# Mutating a nanobody against a Nocardia DUF4326 protein

The target is a DUF4326 domain-containing protein from Nocardia: MPKRVQLTHDQSWNADDRTVIVAEPSRWANPFRAGAHPGATRAAVTDQFRDWLIYSDDAKAAATRAALPELRGMDLACWCAPGSPCHGDVLLALANDENEDRAAG

The starting binder is a nanobody (VHH): EVQLVESGGGLVQPGGSLRLSCAASGSIGLIYEQAWYRQAPGKGRELVAGIDYYGGTDYADSVKGRFTISRDNAKNTLYLQMNSLRPEDTAVYYCAFLTASPRTYIMKNYWGQGTLVTVSS

Here is the predicted structure of the unmutated complex.
Amino acid sequence: MPKRVQLTHDQSWNADDRTVIVAEPSRWANPFRAGAHPGATRAAVTDQFRDWLIYSDDAKAAATRAALPELRGMDLACWCAPGSPCHGDVLLALANDENEDRAAG
Amino acid sequence: EVQLVESGGGLVQPGGSLRLSCAASGSIGLIYEQAWYRQAPGKGRELVAGIDYYGGTDYADSVKGRFTISRDNAKNTLYLQMNSLRPEDTAVYYCAFLTASPRTYIMKNYWGQGTLVTVSS
């Protein structure tokens, strides 16, 4: 099962070309920056990313949405700690399970 | 094929200085982080200094104030200036680059072969 992984300097585990970096400056980075203002918690910017990616008419959002199939089956790497809210979780869900988006629970 | 080649190691007296270099060959892609590690005899490999994509640096407490990491992006070369060397700095020093492929952002980790630094009277 594809998963979110944390970037570290020591990435000696499994170098099988199945991990995509989704942190800046990647095309997959979250344009909504945590800590930009008091309300920009990690959870808040992750929710903004989800709404933007799914619903925005913005050209970058549309291009990103159209490219999501490229992430199918890939582990996604970012700096976020395990268990912390992260746009990588949004990408993981949308790229791998178009028919089973049950995150709305 | 990408290769990282370290150089600049050698024998130096306590209090002395060395400058390590790490040159990347080939098409290395987008560099996210570059770092120096060291491994002393009988010990595990430890982070010495790192520099991120935006130029932010981090240092192990044991080297802070004595070592300086720097880079030349035009040459894909990483440097470590080591001043006020101590016997406990004796180790094989390795460079490592965390990268992503240009179009796909597939993660790759590259390691050099190491250069020996010996600090002894």

Numbering is sequential along each chain and follows no antibody scheme. All structures and outcomes here are computational predictions, untested by experiment.

The site consists of a short target strand, T19 to I21, and nearby loops. In the starting model, binder Y105 and M107 in CDR3 pair with that strand through backbone hydrogen bonds, and binder K108 forms a salt bridge with target D17. From CDR1, binder Y32 lies against target I21 and the loop that follows it, while binder E33 meets target H9 and W79. Each variant is built on the current lead, the best design so far.

## Y32R/T99I/A100Y

Following Y32R/T99I/A100Y, the complex is predicted to be far less stable. In the lead, binder Y32 packs against target I21, A23, E24 and P25 and hydrogen-bonds to the backbone of target A23 and S26. Binder A100 also rests on target I21, which binder T99 only grazes. The variant has no reliable pose, so its new contacts are unknown, and no single mutation can yet be blamed.

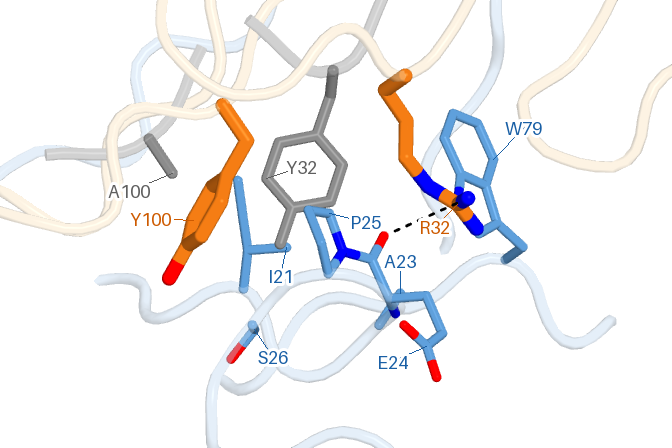
Y32R and A100Y near target I21 and A23 to S26, with old side chains gray, new ones orange and target residues blue. Here and below, any dashes link polar atoms that lie close in one sampled model; some don't hold up in repeat predictions, and the text doesn't count them.

## L30T/Y32G/I106L

The set L30T/Y32G/I106L is predicted to underperform the current lead by a wide margin. Glycine removes the ring at binder position 32. The other mutations alter binder L30, which brushes target P25, and binder I106, which sits against target D17. The model cannot place this variant with confidence, and the three effects cannot be separated.

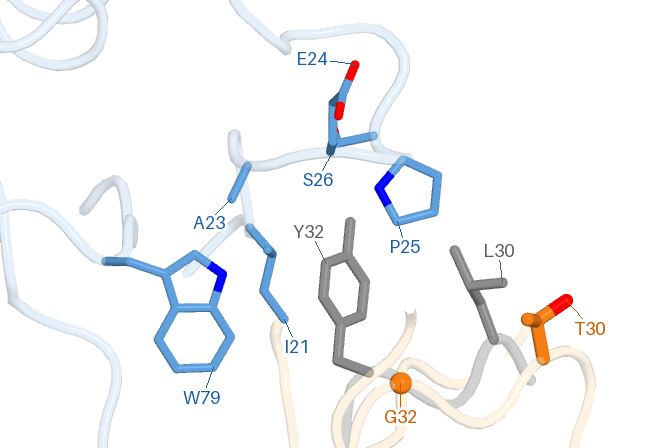
Y32G and L30T overlaid on the lead's pose, near target I21, E24 and P25.

## Y32R

For Y32R alone, computed binding is far weaker. No dependable pose emerges, so this mutation could by itself account for the first variant's result. Arginine can donate hydrogen bonds, but its flexible, charged side chain probably cannot reproduce the fit of a flat ring against target I21 and P25.

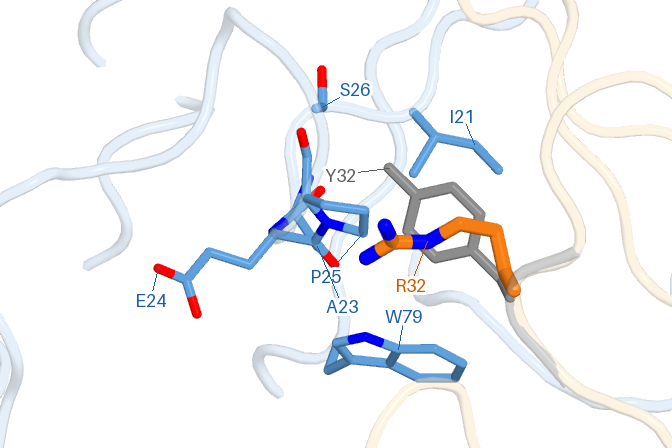
Y32R overlaid on the lead's pose, beside target I21 and A23 to S26.

## A35T

Against the current lead, A35T is predicted to be about equivalent. Binder A35, at the end of CDR1, makes only glancing contact with target H9. Threonine adds an equally faint contact with target Q11 and seems too short to pack firmly. It is not kept.

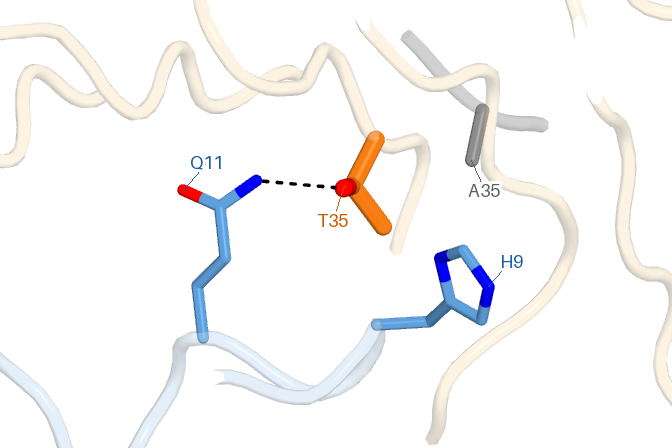
A35T beside target H9 and Q11.

## Y32G

Following Y32G, the modelled complex is far less stable. Glycine has no side chain to cover target I21 and P25 or reach the backbone of target A23 and S26, and no trustworthy pose is found. Together with Y32R, this suggests that the site depends on tyrosine's combination of ring and hydroxyl.

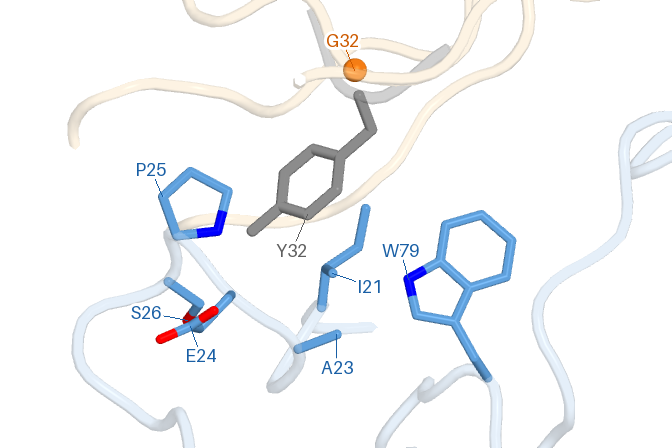
Y32G overlaid on the lead's pose, with target I21, A23, P25 and S26.

## L98P/T99S/I106G

The CDR3 set L98P/T99S/I106G falls far behind the current lead in the prediction. In the lead, binder L98 lies against target Q11 and binder I106 against target D17, while binder T99 skims target I21. The variant's placement is uncertain. Proline restricts the backbone and glycine loosens it, so the loop may lose its shape as well as its packing.

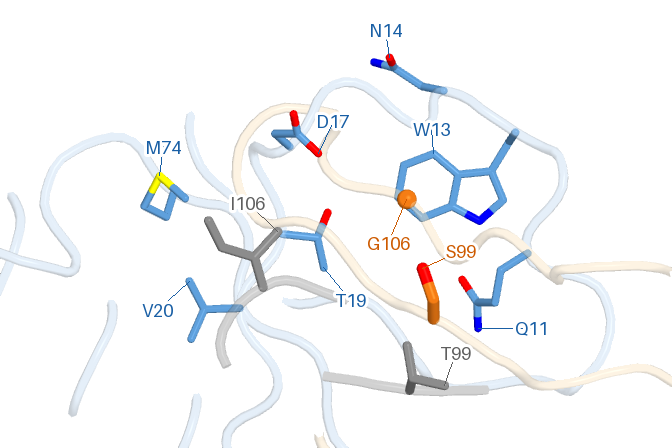
I106G and T99S overlaid on the lead's pose, near target Q11, D17 and T19.

## A35L

For A35L, computed binding is tighter. Where alanine hardly reaches target H9, leucine packs against target W13. A longer hydrophobic side chain apparently spans a gap that alanine and threonine leave open. A35L is carried forward in the new lead.

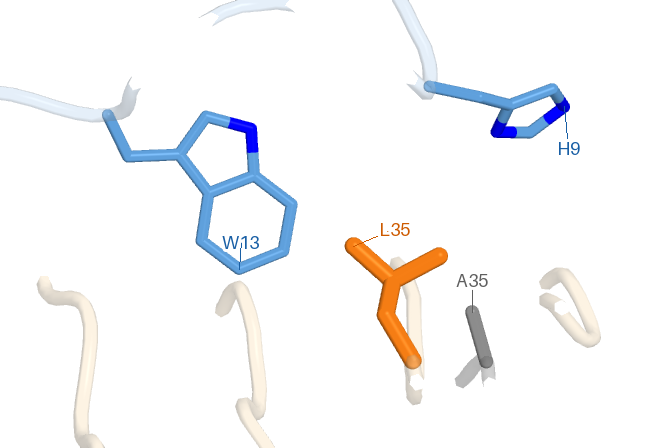
A35L with target H9 and W13.

## Y105G

Compared with the current lead, Y105G is predicted to bind more weakly. Glycine keeps the backbone hydrogen bond to target I21 but gives up the ring's packing against target S26 and R27. Binder R103 and T104 gain backbone hydrogen bonds to target R27 and W28, while binder K108 loses its salt bridge to target D17. The losses seem to outweigh the gains in this background, and the lead is unchanged.

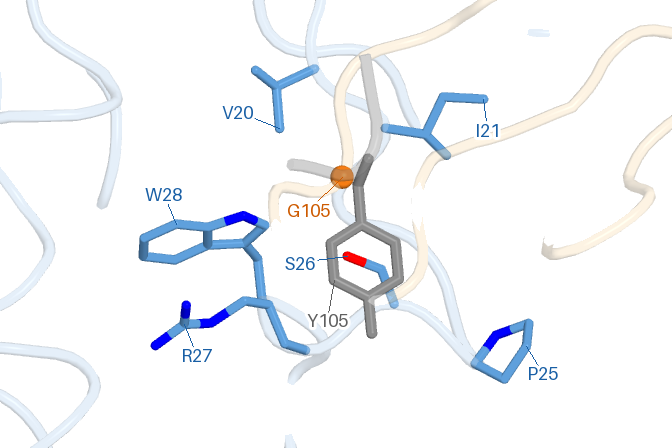
Y105G near target I21, S26, R27 and W28.

## E33W/T104M/Y105E

Following E33W/T104M/Y105E, the predicted complex is about equally stable. Binder W33 trades a hydrogen bond with target H9 for one to the backbone of target L7, and it contacts target T8, H9 and W79. Binder E105 keeps the tyrosine's contacts and adds hydrogen bonds to target S26 and the backbone of target R27. Binder M104 only brushes target V20 and E70.

The added contacts bring no clear gain, perhaps because burying a glutamate carries a cost. None of these mutations is kept.

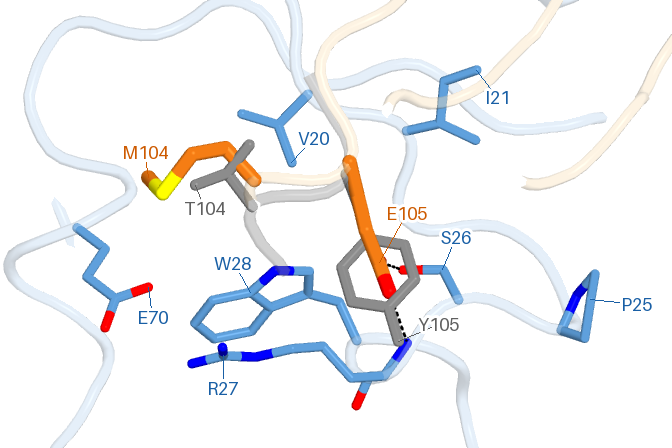
Y105E and T104M near target V20, S26, R27 and E70.

## D58L/A96D/T99D

The set D58L/A96D/T99D is predicted to do far worse than the current lead. In CDR2, binder L58 gains packing against target H9. The aspartates at binder positions 96 and 99 lose faint contacts with target W13 and I21, and binder Y54 loses its hydrogen bond to target E24. These changes hardly explain so large a drop. Two carboxylates without steady target partners may be costly to bury or may disturb CDR3.

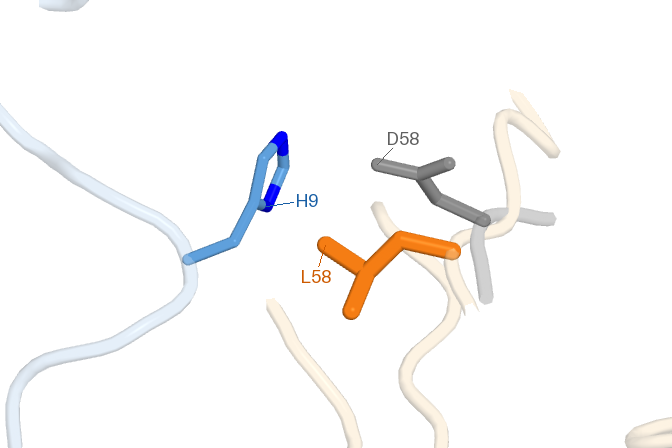
D58L beside target H9.

## E33L/Y105G/M107R

For E33L/Y105G/M107R, computed binding is tighter. Binder L33 gives up the hydrogen bond to target H9 and packs against target T8, H9 and W79. Binder R107 preserves methionine's backbone pairing with target T19 and its packing against target T19 and I21. It also adds a salt bridge to target D17 and a hydrogen bond to the backbone of target A15. Binder G105 retains only the backbone bond to target I21.

Elsewhere, binder Y32 and D52 gain contact with target W79, binder Y37 loses a hydrogen bond to target H9, and binder I106 and K108 let go of target D17. Since Y105G alone is unfavorable, the gain probably involves one or both of its companions. One reading is that arginine replaces the lost lysine salt bridge. All three mutations pass into the new lead.

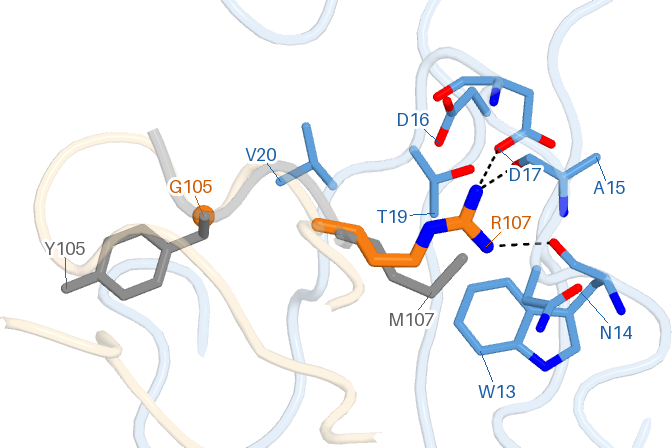
M107R and Y105G, with target A15, D17 and T19.

## D58H

Against the current lead, D58H is predicted to be roughly equivalent. In this background, aspartate and histidine both rest against target H9, suggesting that the contact does not rely on a negative charge. The lead keeps D58.

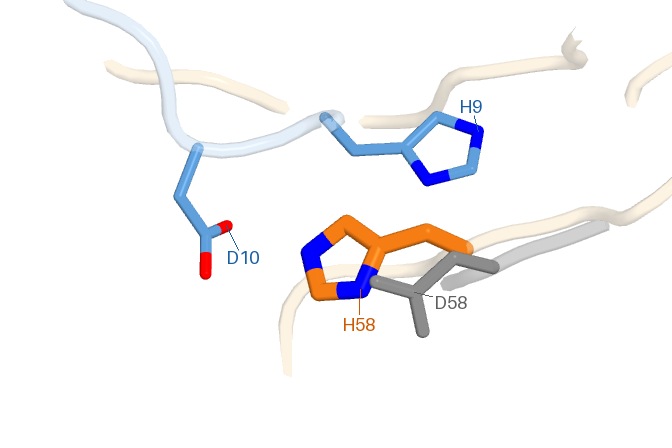
D58H near target H9 and D10.

## A100V

Following A100V, the modelled complex is far less stable. Valine still contacts target I21, but binder Y32 loses its hydrogen bond to target A23 and its packing against target A23 and E24. New contacts elsewhere, including binder Y32 with target L7 and binder I106 with target M74, do not compensate. Binder residues 32 and 100 both lean on target I21, so the branched valine plausibly nudges the tyrosine out of place.

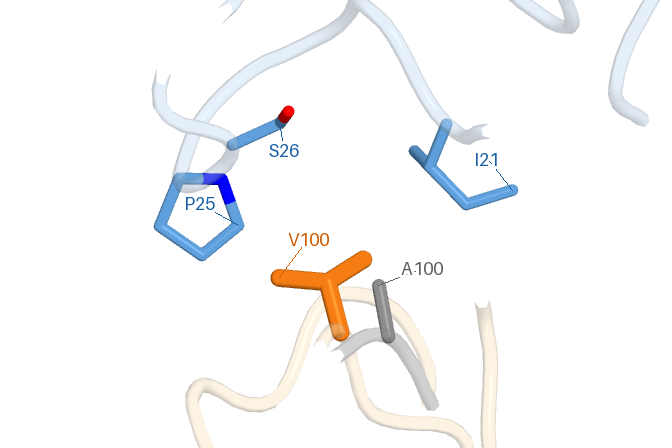
A100V with target I21, P25 and S26.

## D52G/Y53G/Y54V

The CDR2 set D52G/Y53G/Y54V is predicted to trail the current lead by a long way. In the lead, binder D52 contacts target H9 and W79, and binder Y53 covers target E24 and P25. Binder Y54 hydrogen-bonds to target E24 and lies against target W79. The variant has no reliable pose, probably because shrinking all three removes much of this surface, though their separate contributions are unknown.

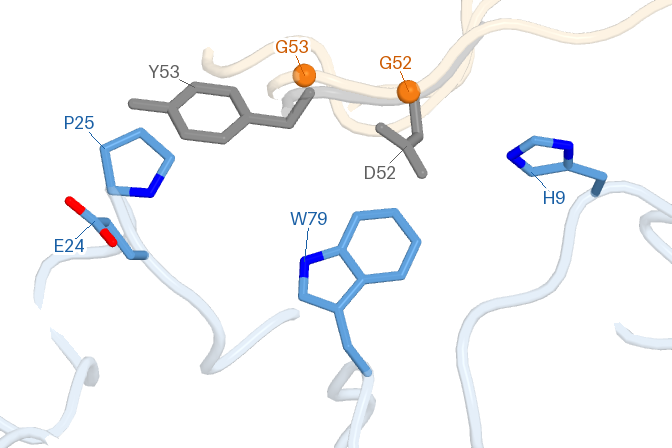
D52G and Y53G overlaid on the lead's pose, near target H9, E24, P25 and W79.

## Y53V/D58L/P102R

For Y53V/D58L/P102R, computed binding is far weaker. The mutations replace the binder ring against target E24 and P25, the aspartate against target H9, and a proline that grazes target R27. The model settles on no convincing complex. Lost aromatic packing or a looser CDR3 could be responsible, and D58L is never tested alone.

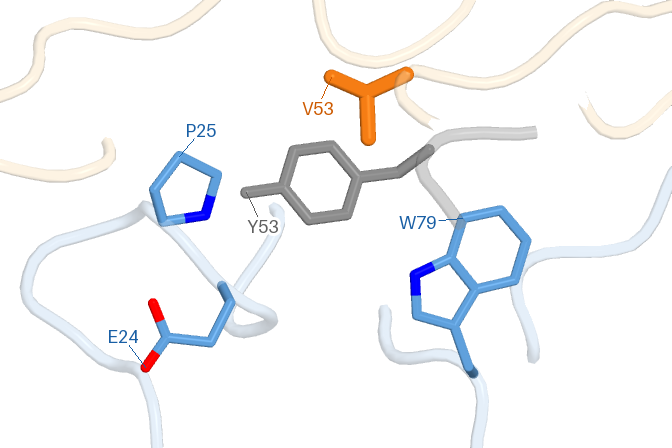
Y53V beside target E24, P25 and W79.

## G56N/R103D/N109S

Compared with the current lead, G56N/R103D/N109S is predicted to bind about as well. Binder position 56 stays at the fringe of target H9. Binder D103 keeps the backbone hydrogen bond to target R27, which may explain why charge reversal is tolerated. Binder S109 gains packing against target W13, and binder R107 adds a hydrogen bond to target T19, without clear benefit. The lead is unchanged.

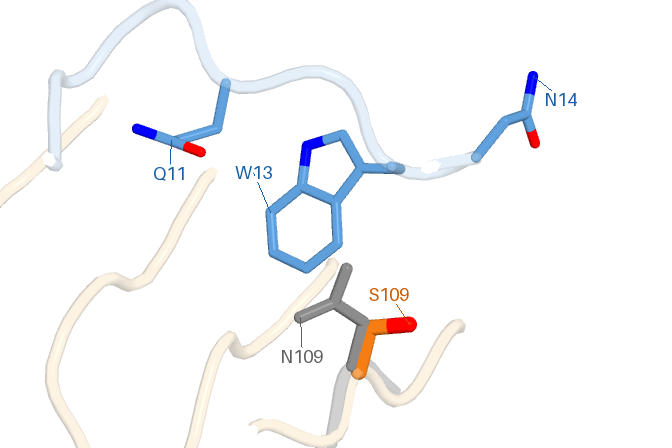
N109S near target Q11, W13 and N14.

## E33L/A35L/Y105G/M107R

The best design overall carries E33L/A35L/Y105G/M107R. Its interface is modelled with confidence, and it is predicted to bind far better than the starting nanobody.

Its sequence is: EVQLVESGGGLVQPGGSLRLSCAASGSIGLIYLQLWYRQAPGKGRELVAGIDYYGGTDYADSVKGRFTISRDNAKNTLYLQMNSLRPEDTAVYYCAFLTASPRTGIRKNYWGQGTLVTVSS

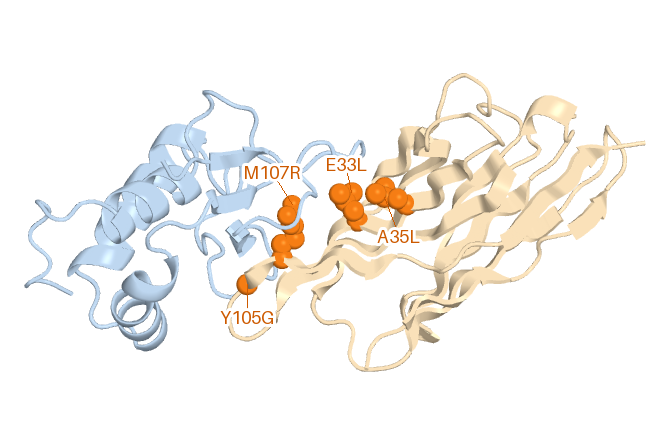
The whole final complex, with the target pale blue, the binder pale orange and side chains that differ from the start as orange spheres.

## What this target wants from a binder

The predictions favor tyrosine at binder position 32, covering target I21 and P25 and hydrogen-bonding to the loop backbone, with a small alanine at binder position 100. They favor leucine at binder position 35, which reaches target W13 when introduced and target H9 in the final model. Leucine also appears to suit binder position 33, against target H9 and W79, though it is tested only in combination.

In CDR3, the favored designs pair the backbone of binder residues 105 and 107 with the target strand and offer target D17 a positive charge. Binder R107 supplies that charge in the final design, and glycine at 105 is favored only alongside L33 and R107. In CDR2, the models support keeping binder D52, Y53 and Y54 as a group, while binder positions 56, 58, 103 and 109 accept some change.

The predictions argue against arginine or glycine at binder position 32 and valine at 100. Less directly, they also discourage trimming the CDR2 tyrosines or placing proline or unpaired aspartates near the start of CDR3.